# Side-chain swaps in a minibinder against NosL

The target was NosL, from Neisseriaceae.

Target sequence: MLNKLIPIALTGLLLAACGETSDSAKPPPPPKNFTAESKGYYCTMNLTEHVGGKAQIILESRPDEPVWFSTVNQAFGFTRHPGEPKDIAAIYVTDMGQPNSDTAWIDAKTAYYVIESKFVSGMKTVDSVPFSDLAKAEAFAKENGGRVIRFDEMPDEWIYK

Starting binder sequence: VIREFRRLLKELSEEVDDPEEFKYRAQEIYHNFLHKNRKKGRVSNEEARELKRVFFRVLKEFEERYSR

Predicted starting complex, target first:
């Protein structure tokens, strides 16, 4: 029985390691709401004057100053751009399934995204349309075309379209 | 690569006199140019940072010209 303790110890260590997941180290900063003075990072235009999904990225280095995005695709581009900060503490997107979407923030990693739809953003570009509710995402895709994907499935060729 | 990007934005600024239209199209040019040329191996990480600096400098200069 002593010669078999290694498998049991590894199992016990794995169980202890499961209690030390990275998502439990610090709570992510909560989302903030943009104001009339808030400008999109790339477009430098006021977010409040444009329709469509919005995003915010909160950096560990500047936790009180979200990086605002006038489209969801711009936020994905930011995360993949080699010249942008990499100390991301949280990413939030607006829930387009809500009538007050501009104040309805979802963790970007949990959202459902409709891509390749007829939707045109306030920036006159294609965009990903986020939903907290899968059924609403599927209904949107049925009405407007496209397909429902998750955060980690977001294609480069779509976000740079 | 940097010189080519500057030329594209300069040409846009000569074709477009509406500040909002310039911003829409300039950010499209920036993201497309960066992605296309990085995919071809023509943009290093340092060049990507310089493209970013050029992009924001051009936007600022354009805004100052039309916002007084």

All structures and effects on binding were computed predictions, not measurements.

## Variant 1: Pro19Val

On this prediction, Pro19Val would make binding stronger than in the starting design. Neither side chain at this position in binder helix 2 held a lasting contact with the target, so the contacts did not explain the gain. The swap was kept.

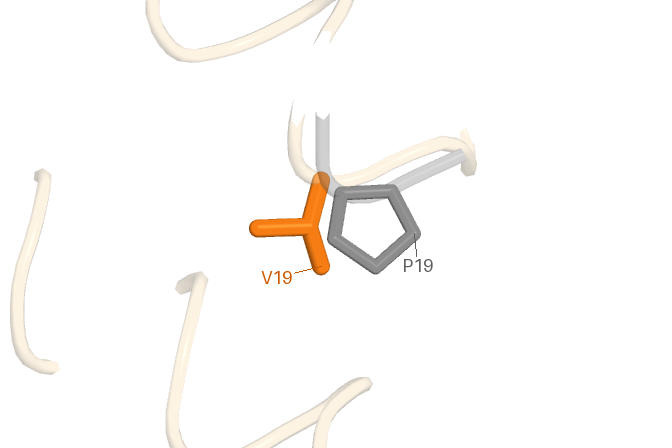
Pro19Val, with the old side chain gray and the new one orange; target residues, blue in close-ups, were too distant to draw. In every panel, a dashed line is a polar contact in that particular model; the text goes by what most predictions agree on, which may be fewer bonds.

## Variant 2: Lys23Gly + Asn32Tyr + His35Trp + Arg49Tyr

With Lys23Gly + Asn32Tyr + His35Trp + Arg49Tyr in place, predicted binding was far worse than for the best design so far. No reliable bound arrangement emerged. In binder helix 2, Lys23 had hydrogen-bonded to target Thr44 and rested against target Met45, while His35 had lain against target Asp156 and Tyr160. Binder Asn32 and Arg49 had made only glancing contacts. Either losing the lysine or adding bulky rings could have been responsible, and the set was dropped.

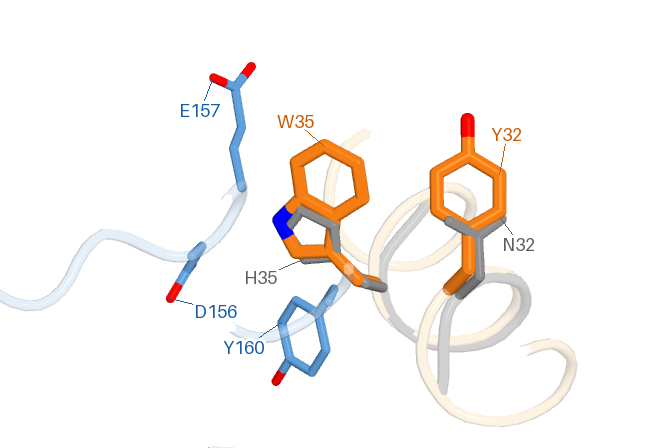
His35Trp and Asn32Tyr, with target Asp156, Glu157 and Tyr160.

## Variant 3: Asn37Gln

Asn37Gln was predicted to make the design bind worse. Neither amide at this helix 2 position touched the target consistently, which left the decline unexplained. The binder kept Asn37.

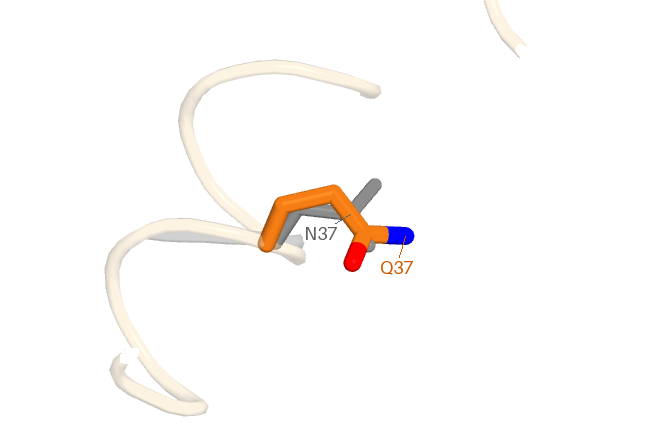
Asn37Gln, with no target residue near enough to draw.

## Variant 4: Lys52Asn

The Lys52Asn variant seemed, as modelled, to bind far less strongly than the best design so far, and its placement became uncertain. From binder helix 3, Lys52 had formed a salt bridge with target Glu84 and a hydrogen bond to the backbone of target Gly83. Asparagine probably lacked both the reach and the positive charge needed there. Lys52 stayed.

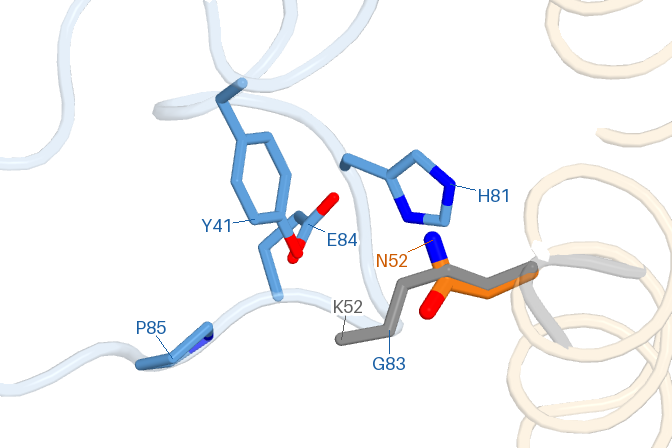
Lys52Asn laid onto the earlier design's pose, with target Tyr41, His81, Gly83 and Glu84.

## Variant 5: Arg38Ala + Leu59Arg

For Arg38Ala + Leu59Arg, computed affinity declined steeply from the best design so far, with no dependable complex. Binder Arg38 in helix 2 had leaned on target Pro82, and binder Leu59 in helix 3 had grazed target Tyr42 and Thr44. One swap removed a long side chain and the other put a charge on a nonpolar edge, but their effects could not be separated. Neither was kept.

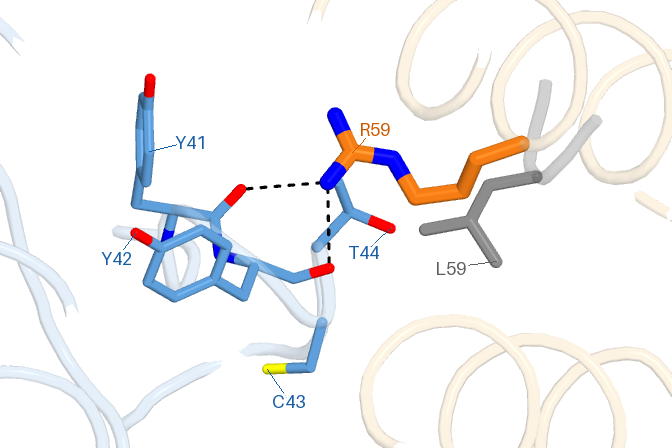
Leu59Arg, with target Tyr41, Tyr42, Cys43 and Thr44.

## Variant 6: His31Gln + Asn32Met + Ala48Thr

Introduced into this binder, His31Gln + Asn32Met + Ala48Thr was a large setback for predicted binding. Binder His31 had sat against target Tyr42 and binder Ala48 against target Pro82, while binder Asn32 had only brushed target Tyr160. Losing the histidine ring or adding a polar branch beside the proline might have hurt, but the variant's position was too uncertain to tell. The swaps were discarded.

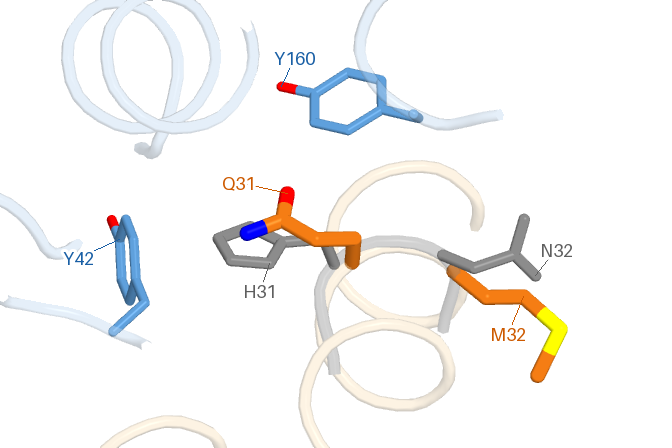
His31Gln and Asn32Met laid onto the earlier design's pose, with target Tyr42 and Tyr160.

## Variant 7: Gln27Thr + Tyr30Met + Asn32Met + Asn45Leu

By this calculation, Gln27Thr + Tyr30Met + Asn32Met + Asn45Leu would make binding much weaker. The variant found no convincing fit and was dropped. Binder Tyr30 in helix 2 had pressed against target Tyr42 and hydrogen-bonded to target His81, whereas the other replaced residues had scarcely reached the target. The loss of its ring and hydroxyl was therefore a plausible cause, though not an isolated one.

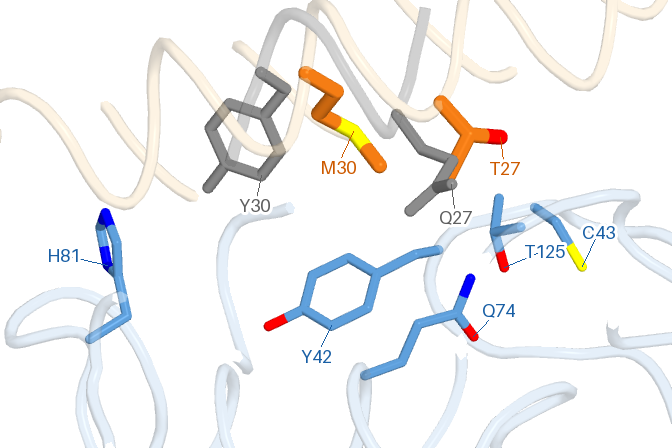
Gln27Thr and Tyr30Met, with target Tyr42, Gln74, His81 and Thr125.

## Variant 8: His35Thr + Lys52Asn

With His35Thr + Lys52Asn in place, the target was expected to be engaged far worse than by the best design so far. No trustworthy complex was obtained. The swaps removed the binder histidine beside target Asp156 and Tyr160, and the lysine paired with target Glu84. Lys52Asn alone had already done comparable damage, so little could be learned about Thr35. Both were set aside.

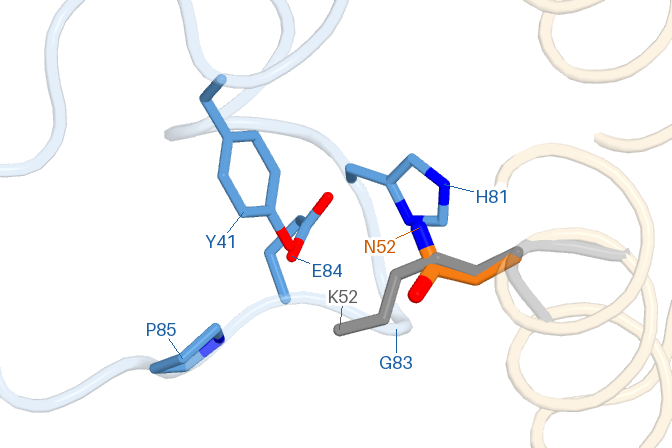
Lys52Asn overlaid on the earlier design's pose, with target Tyr41, Gly83, Glu84 and Pro85.

## Variant 9: Gln27Leu + Ser44Thr + Asn45Val

Gln27Leu + Ser44Thr + Asn45Val was predicted to make the design bind better. Where Gln27 in binder helix 2 had only skimmed the surface, leucine nestled against target Tyr42, Cys43 and Gln74. Binder loop position 44 still had no stable contact, and binder Val45 only grazed target Pro82 and Gly83. Elsewhere, binder Phe56 gained contact with target Thr44, and binder Lys52 lost its hydrogen bond to target Gly83. Nonpolar packing by leucine was a plausible contributor, though the swaps were only assessed together. All three were carried forward.

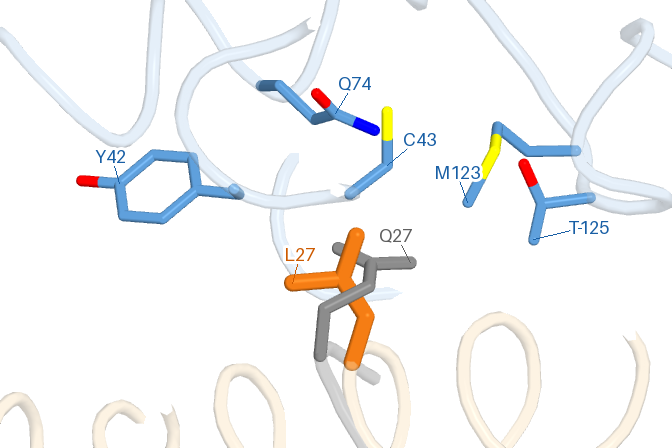
Gln27Leu, with target Tyr42, Cys43, Gln74, Met123 and Thr125.

## Variant 10: Leu27Tyr + His35Asn + Ala48Phe

The Leu27Tyr + His35Asn + Ala48Phe variant appeared, in prediction, to bind far less strongly than the best design so far. Binder Tyr27 hydrogen-bonded to target Gln74 and reached target Met123, but gave up target Cys43. Binder Asn35 kept contact with target Tyr160 but not Asp156, and binder Phe48 spread over target His81 through Glu84.

Binder Tyr24 and His31 gained hydrogen bonds to the target backbone, yet binder His31, Leu34 and Arg38 came away from target Tyr42, His81 and Pro82, respectively. The larger rings may have made new contacts at the cost of the existing fit. The set was dropped.

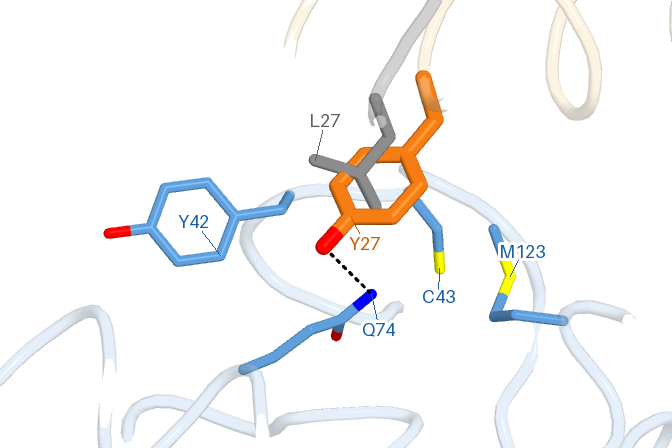
Leu27Tyr, with target Tyr42, Cys43, Gln74 and Met123.

## Variant 11: Leu27Glu

For Leu27Glu, predicted affinity fell sharply from the best design so far. Glutamate still lay against target Tyr42 and Gln74 and even hydrogen-bonded to the latter, but contact with target Cys43 disappeared. That bond probably could not repay the cost of partly burying a charge. The binder kept Leu27.

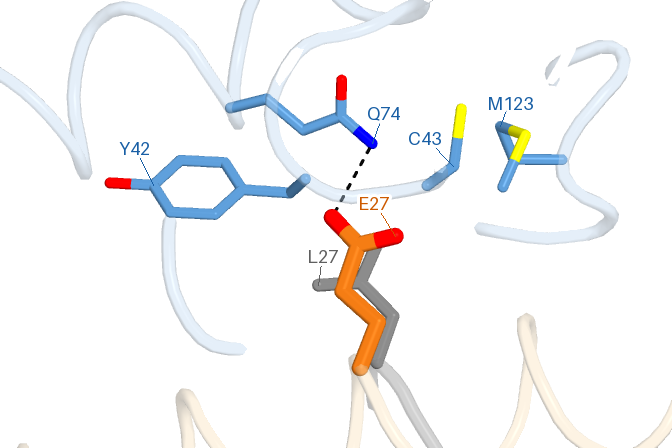
Leu27Glu, with target Tyr42, Cys43, Gln74 and Met123.

## Variant 12: Glu20Lys + His35Gly

Introduced into helix 2, Glu20Lys + His35Gly was an improvement for modelled binding. Binder Glu20 had placed a negative charge near target Glu49; lysine formed a salt bridge there instead and preserved contact with target Met45. Binder Gly35 gave up most of the histidine's packing. Binder His31 also gained contact with target Gln74, and binder Asn32 a hydrogen bond to the backbone of target Tyr160. Turning repulsion into attraction was a reasonable explanation, although neither swap was tried alone. Both were kept.

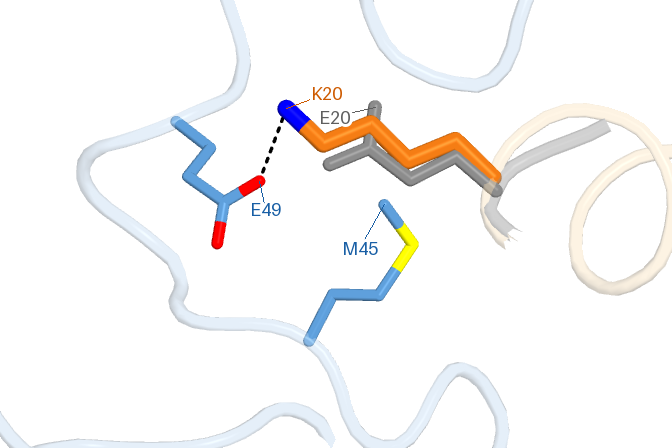
Glu20Lys, with target Met45 and Glu49.

## Variant 13: Glu28Gln + His31Met + Phe55Tyr + Val58Ala

On this prediction, Glu28Gln + His31Met + Phe55Tyr + Val58Ala would strengthen binding. In binder helix 2, Gln28 settled against target Thr125, where glutamate had only brushed target Lys161. Binder Met31 lay against target Tyr160, replacing the histidine's contacts with target Tyr42, Gln74 and His81. In binder helix 3, Tyr55 turned a marginal touch on target Tyr42 into packing and a backbone hydrogen bond, presumably through its added hydroxyl. Position 58 had no lasting contact either way.

Binder Tyr30 gained a hydrogen bond to target His81 and binder Leu34 reached target Tyr160, while binder Asn32 and Arg38 lost hydrogen bonds to that tyrosine. No single swap could be credited, and all four were carried forward.

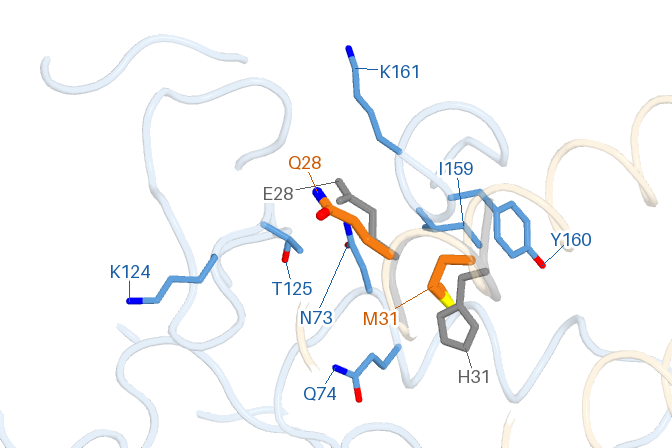
His31Met and Glu28Gln, with target Gln74, Thr125, Tyr160 and Lys161.

## Variant 14: Val43Tyr + Ala48Leu

With Val43Tyr + Ala48Leu in place, the target was predicted to be engaged about as well as by the best design so far. In the binder loop, Tyr43 lost the contact valine had made with target Pro82. Binder Leu48 matched alanine, resting on that proline and hydrogen-bonding through its backbone to target His81. The extra bulk brought no evident benefit, and neither swap was adopted.

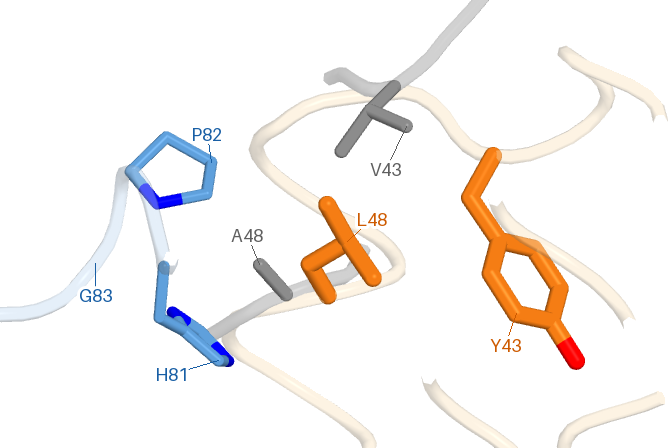
Ala48Leu and Val43Tyr, with target His81, Pro82 and Gly83.

## Variant 15: Met31Ile + Arg38Gly

Met31Ile + Arg38Gly was computed to leave binding about the same. Isoleucine, also nonpolar, maintained contact with target Tyr160. Glycine gave up binder Arg38's salt bridge to target Asp156, its hydrogen bond to the backbone of target Arg80 and its packing. Those contacts may have been dispensable, or offset as binder Lys52 and Phe56 regained contacts with target Gly83 and Thr44. Met31 and Arg38 stayed.

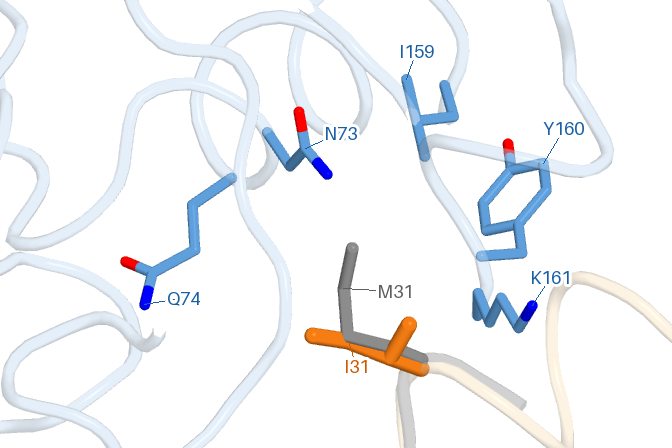
Met31Ile, with target Asn73, Gln74, Ile159 and Tyr160.

## Variant 16: Leu27Gln + Gly35Leu

As modelled, the Leu27Gln + Gly35Leu variant seemed to bind less strongly than the best design so far. Binder Gln27 lost contact with target Tyr42 and Cys43 and only skimmed target Gln74 and Met123. Binder Leu35 added packing against target Tyr160, apparently without making up the difference. Neither swap was kept.

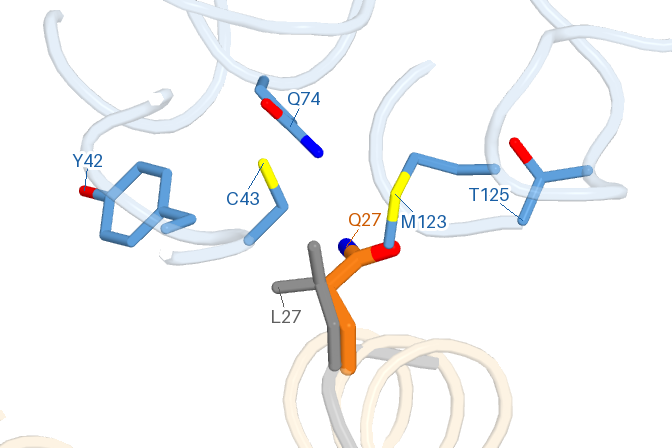
Leu27Gln, with target Tyr42, Cys43, Gln74 and Met123.

## Variant 17: Leu27Ser

For Leu27Ser, expected affinity declined from the best design so far. Small, polar serine hardly reached target Tyr42, Gln74 and Met123, and missed target Cys43. Together with the other swaps at this position, that suggested a preference for a medium-sized nonpolar side chain. Leu27 stayed.

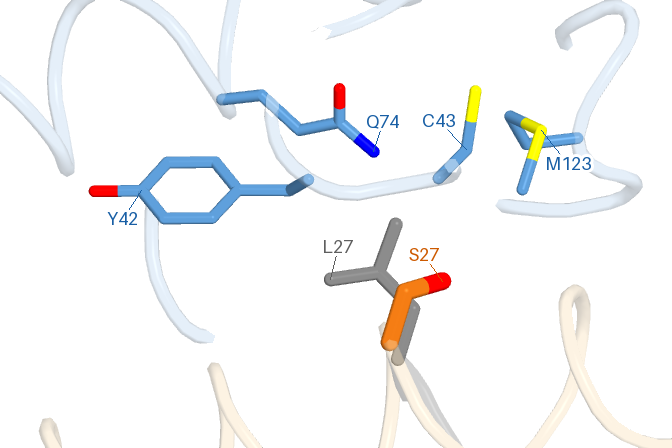
Leu27Ser, with target Tyr42, Cys43, Gln74 and Met123.

## Variant 18: Val1Met + Asn32Gln

Introduced into this binder, Val1Met + Asn32Gln improved predicted binding. Binder position 1 had no consistent target contact before or after. In binder helix 2, Asn32 had only grazed target Tyr160 and Lys161, whereas glutamine, one methylene longer, lay against Lys161 and hydrogen-bonded to its backbone. That reach may have helped, but other contacts shifted too. Binder Arg49 and Lys52 engaged target Gly83 and binder Phe56 met target Thr44, while binder Arg38 lost packing against target Asp156 and binder Ala48 its hydrogen bond to target His81. Both swaps were kept.

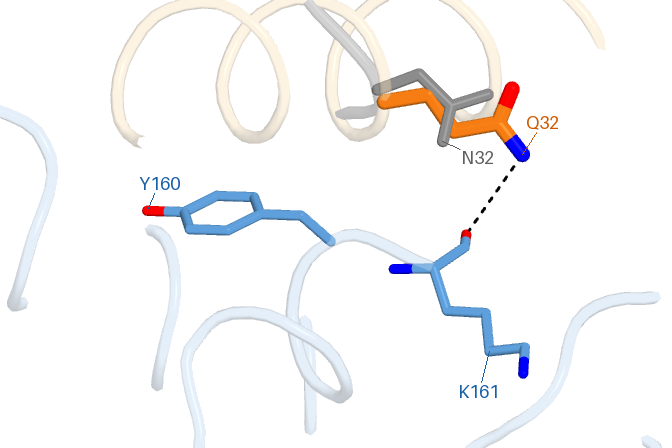
Asn32Gln, with target Tyr160 and Lys161.

## The resulting design

Variant 18 was the best overall, with a confidently modelled interface and far better predicted binding than the start. It carried Val1Met + Pro19Val + Glu20Lys + Gln27Leu + Glu28Gln + His31Met + Asn32Gln + His35Gly + Ser44Thr + Asn45Val + Phe55Tyr + Val58Ala.

Final binder sequence: MIREFRRLLKELSEEVDDVKEFKYRALQIYMQFLGKNRKKGRVTVEEARELKRVYFRALKEFEERYSR

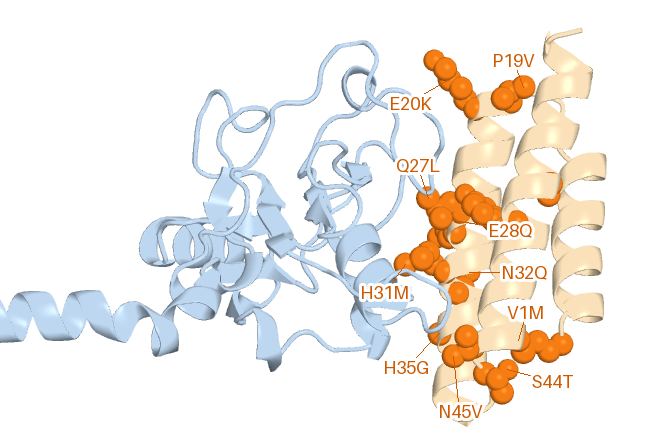
The whole final complex, with the target pale blue, the binder pale orange and side chains that differ from the start as orange spheres.

## What the predictions favored against NosL

Binder helices 2 and 3 carried the interface, and single swaps gave the clearest evidence at two positions. At 27, the predictions favored leucine against target Tyr42, Cys43 and Gln74. At 52, they favored a long, positive lysine reaching target Glu84.

Other preferences were inferred from grouped swaps and modelled contacts. Binder aromatics Tyr30, Tyr55 and Phe56 surrounded target Tyr42. Binder Lys20, Lys23 and Tyr24 covered target Met45, with Lys20 also complementing target Glu49. Nonpolar binder residues at 31 and 34 suited target Tyr160, and binder glutamines at 28 and 32 reached target Thr125 and Lys161. Glycine at binder position 35 and alanine at 48 sufficed.

The predictions argued against charged or small polar residues at binder position 27 and against asparagine at 52. More tentatively, they disfavored removing binder Lys23 or Tyr30, placing a negative charge near target Glu49, and putting large rings at binder positions 27 and 48 together, even when new hydrogen bonds appeared.